Single-residue swaps in a nanobody designed against an S23 ribosomal protein

The target is a protein from Oscillospiraceae annotated as an S23 ribosomal protein, and the sequence used may be one domain of it. Its binding site is largely helical, bringing together a stretch near the N-terminus and another toward the C-terminus. The binder is a 113-residue nanobody (VHH). Nothing here comes from an assay, and all structures and effects on binding are computed.

Target sequence: MPIMYETIRDFRSLIVYQRAKELANDICKLSDKFPPSERYESTSQIRRAATSVAANIAEGNSQIYPSKELTFISTAIGSLGEVRYWLEFAYDQDFVPQSEYERLDALCLEITKMLYGYMRRVKQVIDGVGQHKGTIKYP

Starting binder sequence: QVQLVESGGGLVQPGRSLRLSCAASGYTISDEPLAWYRQAPGKQRELVASIIWTGSTLYADSVKGRFTISRDNGKNTVYLQMNSLKPEDTAVYYCNVGDILYWGQGTQVTVSS

The predicted pose of the binder on its target:
């Protein structure tokens, strides 16, 4: 039987979720200033990627299986990489000032580091529960 | 063994100040995200303030300009300075260290005349 959580958790209590929401809000405000010709291109892509970060954190934290939680954390990290790409694209096209590019890129990196910490803790749950201590035995 | 000891809560009149402390033992906070949350009766727990290792902060709109989160790595303690307190700030305040890792037991703050 797979290792599973037996307590109800609240993703709103995650600092990383709150910072991901901040990123998404800031990206929406920033991309409002992209040229109208980008509405269905870079504007759409960066917004989708930024909102996906918080959404995947929430969905991951709502999983009953830690192995599935890892999958959503990994997806959120990937979405941050995509946001960082579109930020750099926008900066290279002169859509955004250097100060905003640097600030938001740094925020992306901060959230990524928090997600790595989260991922390490979930792995500890898997490894700790998977031991022979008279609890559920797993792979 | 990790312990978080919260202090500084109490009953105060509107317009006064309180300083909440959360002292950690058994775990070093310097490289961790830190936060204060609060929960009023019948309401959802909400973020009040957070600070991460780079010094970057985030505050709830309702407390901006009045509350300040800070840390003292030498004392392994996170603080919440609460100025210009309002009755709406009445809640149990919880410290959080390391995001998913550790929560304090909470300290009551009551603002009333």
């Amino acid at each position: 039987m797979p290792i599973m959580y037996e307590t109800i958790r609240d993703f709103r209590s995650l600092i990383v979720y709150q910072r991901a929401k901040e990123l998404a809000n800031d990206i929406c405000k920033l991309s409002d200033k992209f040229p109208p010709s980008e509405r269905y291109e870079s504007t759409s892509q960066i917004r989708r990627a930024a909102t996906s970060v918080a959404a995947n954190i929430a969905e991951g934290n709502s999983q009953i299986y830690p192995s599935k939680e890892l999958t959503f954390i990994s997806t959120a990290i990937g979405s941050l990489g995509e946001v960082r790409y579109w930020l750099e694209f926008a900066y290279d096209q002169d859509f955004v000032p250097q100060s905003e590019y640097e600030r938001l890129d740094a925020l992306c990196l901060e959230i990524t580091k928090m997600l790595y910490g989260y991922m390490r803790r979930v792995k500890q749950v898997i490894d700790g529960v998977g031991q022979h201590k008279g609890t559920i035995k797993y792979p | 063994q990790v312990q978080l000891v919260e202090s500084g809560g109490g009953l105060v009149q509107p317009g006064r100040s309180l300083r909440l402390s959360c002292a950690a033992s058994g775990y070093t906070i310097s490289d961790e995200p830190l936060a204060w949350y609060r929960q009023a009766p019948g309401k959802q727990r909400e973020l009040v303030a957070s600070i991460i290792w780079t010094g970057s902060t985030l505050y709830a709109d309702s407390v901006k300009g009045r509350f300040t989160i800070s840390r003292d790595n030498g004392k392994n303690t996170v603080y919440l300075q609460m100025n210009s307190l309002k009755p709406e700030d009445t809640a149990v305040y919880y410290c959080n260290v390391g995001d998913i890792l550790y929560w304090g037991q909470g300290t009551q703050v009551t603002v009333s005349s």

Residues are numbered sequentially along each chain, not by an antibody scheme. In the starting model, the binder's Pro33 and Ala35 in CDR1 rest on target Ile15, while framework residues meet target Ser13 and Gln18. CDR2 reaches target Arg19, Glu22, Glu110, Lys113 and Met114. CDR3 covers target Leu14, Ile15, Tyr118 and Arg121, with binder Asp99 hydrogen-bonded to the backbone of target Ile15 and Val16. Each candidate carries one swap in the binder and is compared with the parent sequence, meaning the best design up to that point.

The Pro33→Tyr candidate, in CDR1, is predicted to be affinity-lowering. Proline lies against target Ile15 in the parent, whereas the tyrosine variant yields no reliable model of the complex. The swap adds a large aromatic ring and frees a backbone that proline restrains, and either change could unsettle the loop. The starting sequence remains the parent.

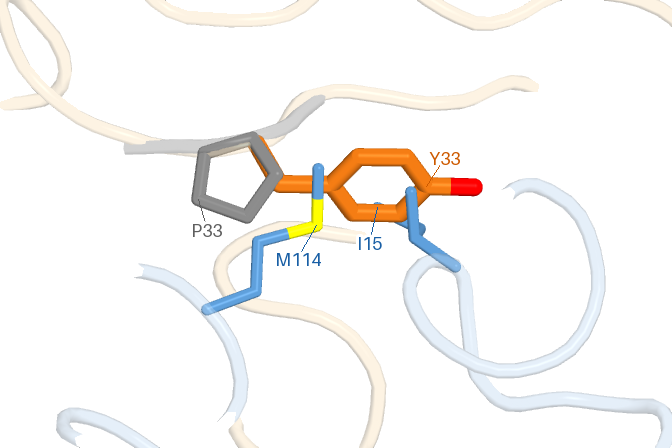
Pro33→Tyr laid onto the earlier design's pose near target Ile15 and Met114, with the old side chain in gray, the new one in orange and target residues in blue. Throughout, dashed lines are the polar contacts of just the one model drawn; some don't hold up in repeat predictions, and the text doesn't count them.

Thr54→Ile, in CDR2, leaves the nanobody a weaker predicted binder. Threonine both touches target Glu110 and hydrogen-bonds to it, and with isoleucine the binder cannot be placed with confidence. Isoleucine is also β-branched but has no hydroxyl, so it probably leaves the target's carboxylate facing a nonpolar group in place of a donor. Thr54 stays.

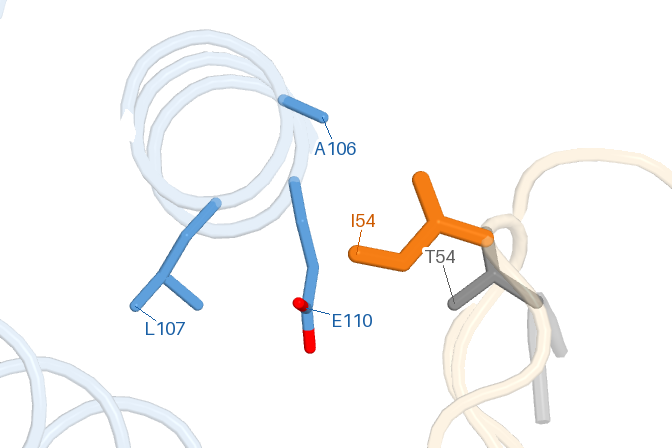
Thr54→Ile with target Ala106, Leu107 and Glu110.

For the Ala35→Gly candidate, in CDR1, predicted affinity rises sharply relative to the parent. Alanine's methyl group presses on target Ile15, which glycine only grazes. In exchange, binder Leu47 and Ser50 both come into contact with that isoleucine. Removing the methyl appears to let Ile15 settle further into the nanobody's surface, so that a smaller residue gives more complete packing. This candidate becomes the parent sequence.

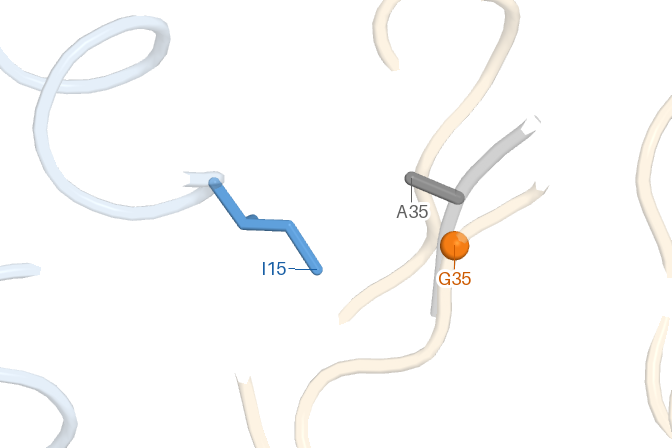
Ala35→Gly with target Ile15.

If Asn96→Tyr is introduced at the base of CDR3, binding is expected to weaken greatly. Asparagine sits just at the edge of target Ile15, and the tyrosine variant has no well-defined bound arrangement. A plausible reading is that the ring intrudes on the space Ile15 occupies, so light contact need not mean there is room to spare. The swap is dropped.

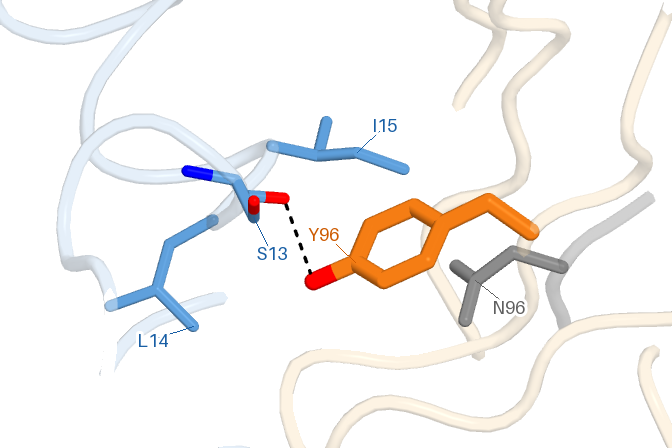
Asn96→Tyr with target Ser13, Leu14 and Ile15.

The Gly35→Arg candidate is modelled as strongly affinity-lowering. Glycine only skims target Ile15, and with arginine in its place no dependable complex emerges. A long, charged side chain is a poor partner for an aliphatic one, and it would probably refill the space opened by removing alanine's methyl. Gly35 is retained.

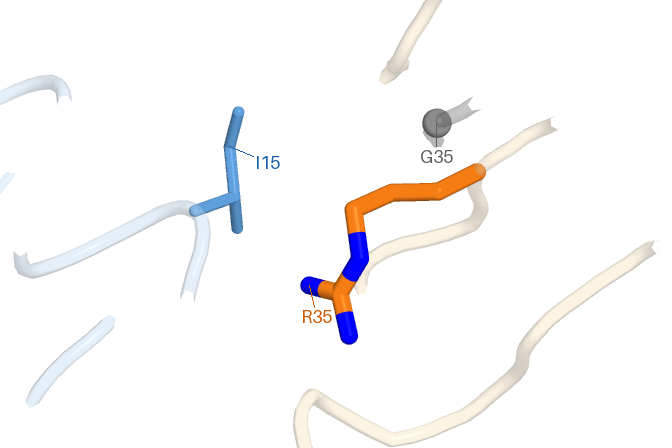
Gly35→Arg with target Ile15.

Leu34→Ile, in CDR1, leaves the nanobody about an equally good binder in the prediction. Both residues make only marginal contact with target Ile15. This side chain usually points into the core of a nanobody, which may explain why exchanging one aliphatic isomer for another matters little. The parent keeps Leu34.

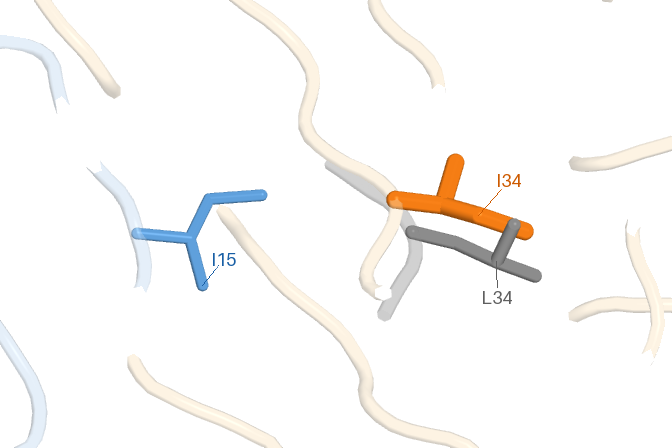
Leu34→Ile with target Ile15.

For the Leu101→Trp candidate, in CDR3, computed affinity rises. Leucine lies against target Arg121. Tryptophan keeps that contact, extends to target Arg120 and Gln124, and forms a hydrogen bond to the backbone of target Gly117. The broad indole ring suits the long side chains of arginine and glutamine, and its NH offers a donor that leucine lacks. The wider coverage of this helix is the likely source of the gain, and the parent sequence now carries Gly35 and Trp101.

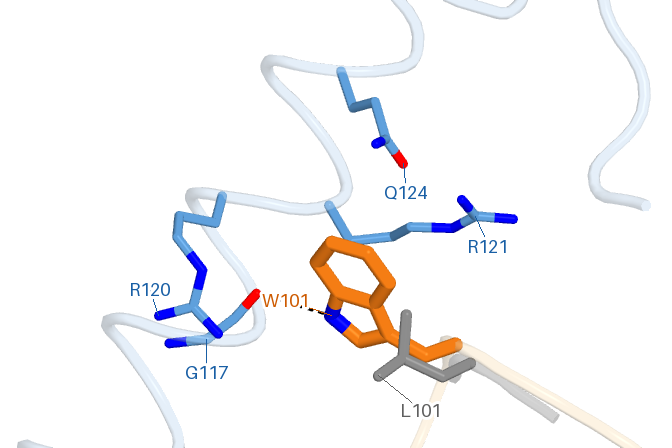
Leu101→Trp with target Gly117, Arg120, Arg121 and Gln124.

If Pro33→Tyr is introduced into this updated parent, binding is predicted to weaken. Proline here contacts target Ile15 and Met114, and tyrosine meets the same residues. The contacts therefore do not explain the decline, though losing proline's hold on the loop is one possibility. Pro33 remains.

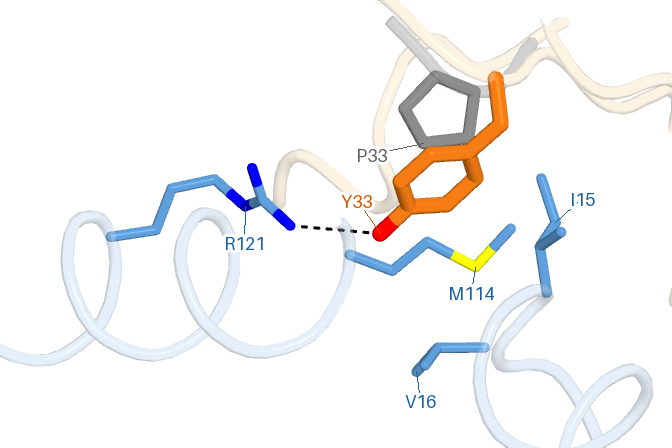
Pro33→Tyr with target Ile15, Val16, Met114 and Arg121.

The Ile52→Trp candidate, in CDR2, is computed to be strongly affinity-lowering. Isoleucine nestles among target Arg19, Glu110 and Met114, where the two stretches of the site meet. With tryptophan, the binder's position becomes uncertain. The rigid double ring is probably too large for this space, and the swap is not carried forward.

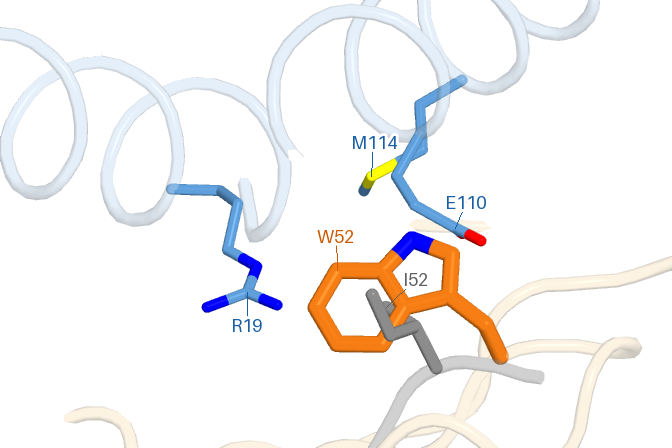
Ile52→Trp with target Arg19, Glu110 and Met114.

Gly35→Pro leaves the nanobody a much weaker predicted binder. Glycine's faint contact with target Ile15 gives way to a model with no trustworthy binding geometry. Proline restores bulk and also removes a backbone NH, which could distort the strand. Alanine, arginine and proline all fare worse than glycine, suggesting that this position serves best as empty space. The parent is unchanged.

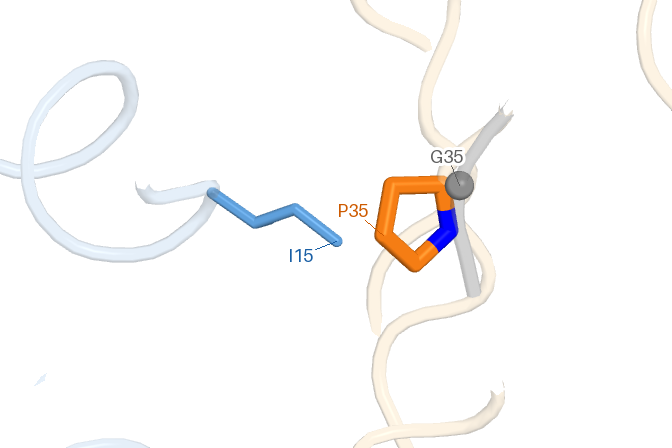
Gly35→Pro laid onto the earlier design's pose beside target Ile15.

For the Pro33→Val candidate, predicted affinity falls steeply. Valine still touches target Ile15 and Met114, as proline does, but the binder shifts on the target. Binder Ile100 leaves target Tyr118 and Arg121 for Leu14 and Tyr138, and binder Trp101 loses its hydrogen bond to the backbone of target Gly117. Valine is close to proline in size, so bulk alone cannot account for the results at this position. Proline's ring may instead fix a loop shape on which the placement of CDR3 depends. It is kept.

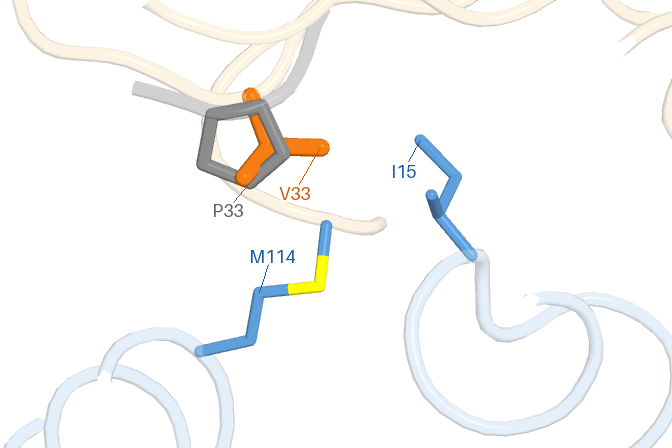
Pro33→Val with target Ile15 and Met114.

If Ile52→Tyr is introduced, binding is expected to weaken greatly. Tyrosine preserves isoleucine's contacts with target Glu110 and Met114 but loses the one with Arg19, so it no longer bridges the two stretches of the site. Together with the tryptophan result, this suggests that a flat aromatic ring fits poorly here. The parent retains Ile52.

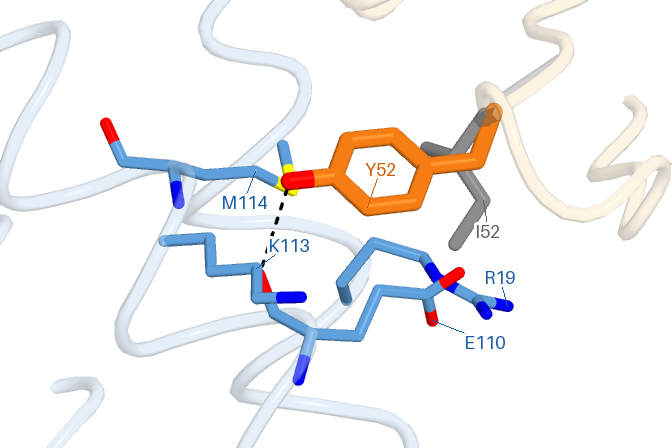
Ile52→Tyr with target Arg19, Glu110, Lys113 and Met114.

The Ile100→Pro candidate, in CDR3, is predicted to be affinity-lowering. Isoleucine rests on target Tyr118 and Arg121, whereas proline contacts target Leu14 instead. The neighbouring binder Trp101 loses its hydrogen bond to the backbone of target Gly117 and its packing against target Arg120 and Gln124. A new salt bridge between binder Glu32 and target Arg121 is not enough to compensate. Proline probably reshapes CDR3 and loosens its hold on the helix, and the swap is set aside.

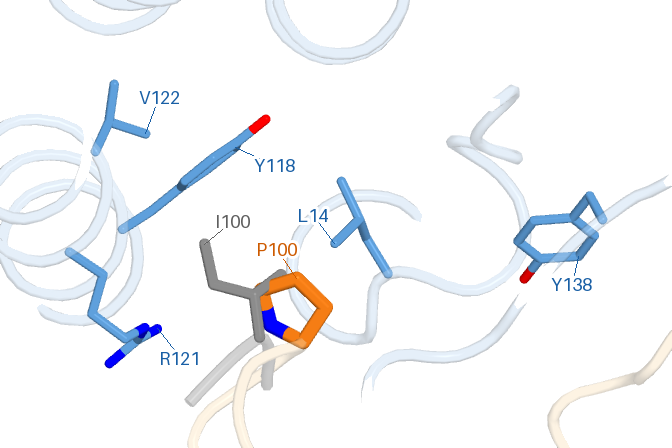
Ile100→Pro with target Leu14, Tyr118, Arg121, Val122 and Tyr138.

Ile52→Leu leaves the nanobody a stronger predicted binder. Leucine touches target Arg19, Glu110 and Met114, just as isoleucine does, so the gain is not evident from the contacts. The two residues have the same volume, but leucine branches one carbon further from the backbone and may fit the space more comfortably, without the bulk of an aromatic ring. Leu52 joins Gly35 and Trp101 in the parent sequence.

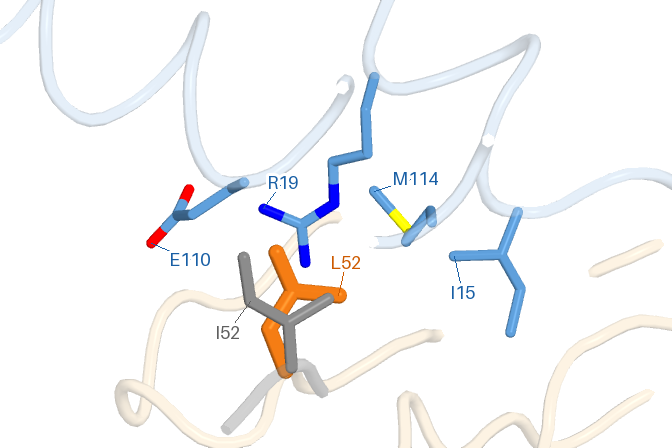
Ile52→Leu with target Ile15, Arg19, Glu110 and Met114.

For the Pro33→Tyr candidate made from this parent, computed affinity falls. Tyrosine preserves proline's contacts with target Ile15 and Met114, and the backbone of binder Gly98 gains a hydrogen bond to target Arg121. These contacts give no reason for the loss, but the result agrees with the other swaps at position 33, all of which favor proline. The parent stands.

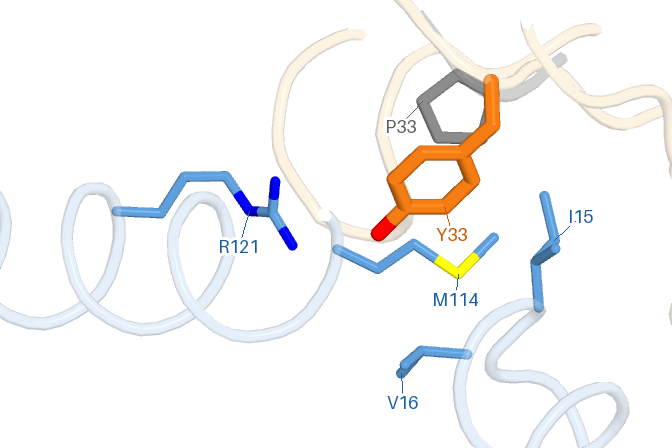
Pro33→Tyr with target Ile15, Val16, Met114 and Arg121.

The best design overall carries Ala35→Gly, Ile52→Leu and Leu101→Trp. It is predicted to bind far better than the starting sequence, and its interface is modelled with confidence. In this model, binder Trp101 lies against target Arg121, Gln124 and His132. Its earlier hydrogen bond to target Gly117 is absent, so that bond may be dispensable.

Final binder sequence: QVQLVESGGGLVQPGRSLRLSCAASGYTISDEPLGWYRQAPGKQRELVASILWTGSTLYADSVKGRFTISRDNGKNTVYLQMNSLKPEDTAVYYCNVGDIWYWGQGTQVTVSS

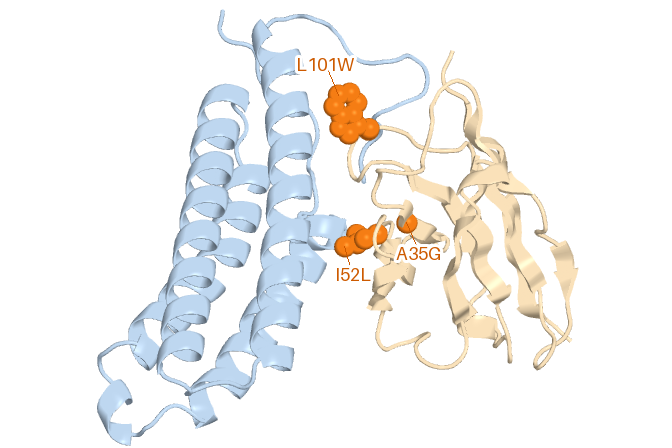
The whole final complex, with the target in pale blue, the binder in pale orange and the side chains that differ from the start as orange spheres.

For this target, the predictions favor a binder that makes room for Ile15. That means glycine at binder position 35 and no large ring at 96, with Pro33, Leu47, Ser50 and Asp99 surrounding the target side chain. They favor a branched aliphatic residue at 52, leucine best among those tried, to span target Arg19, Glu110 and Met114, and a hydrogen-bonding threonine at 54 facing target Glu110. In CDR3, they favor isoleucine at 100 against target Tyr118 and Arg121, and a broad aromatic residue at 101 along target Arg121 and Gln124. The modelled interface also includes hydrogen bonds from binder Tyr37 and Asp99 to the target backbone and from binder Ser50 and Ser56 to target Arg19, although no swap tests these directly. The changes the predictions disfavor are added bulk at 35 or 96, aromatic rings at 52, a nonpolar replacement for Thr54, proline at 100 and the loss of proline at 33.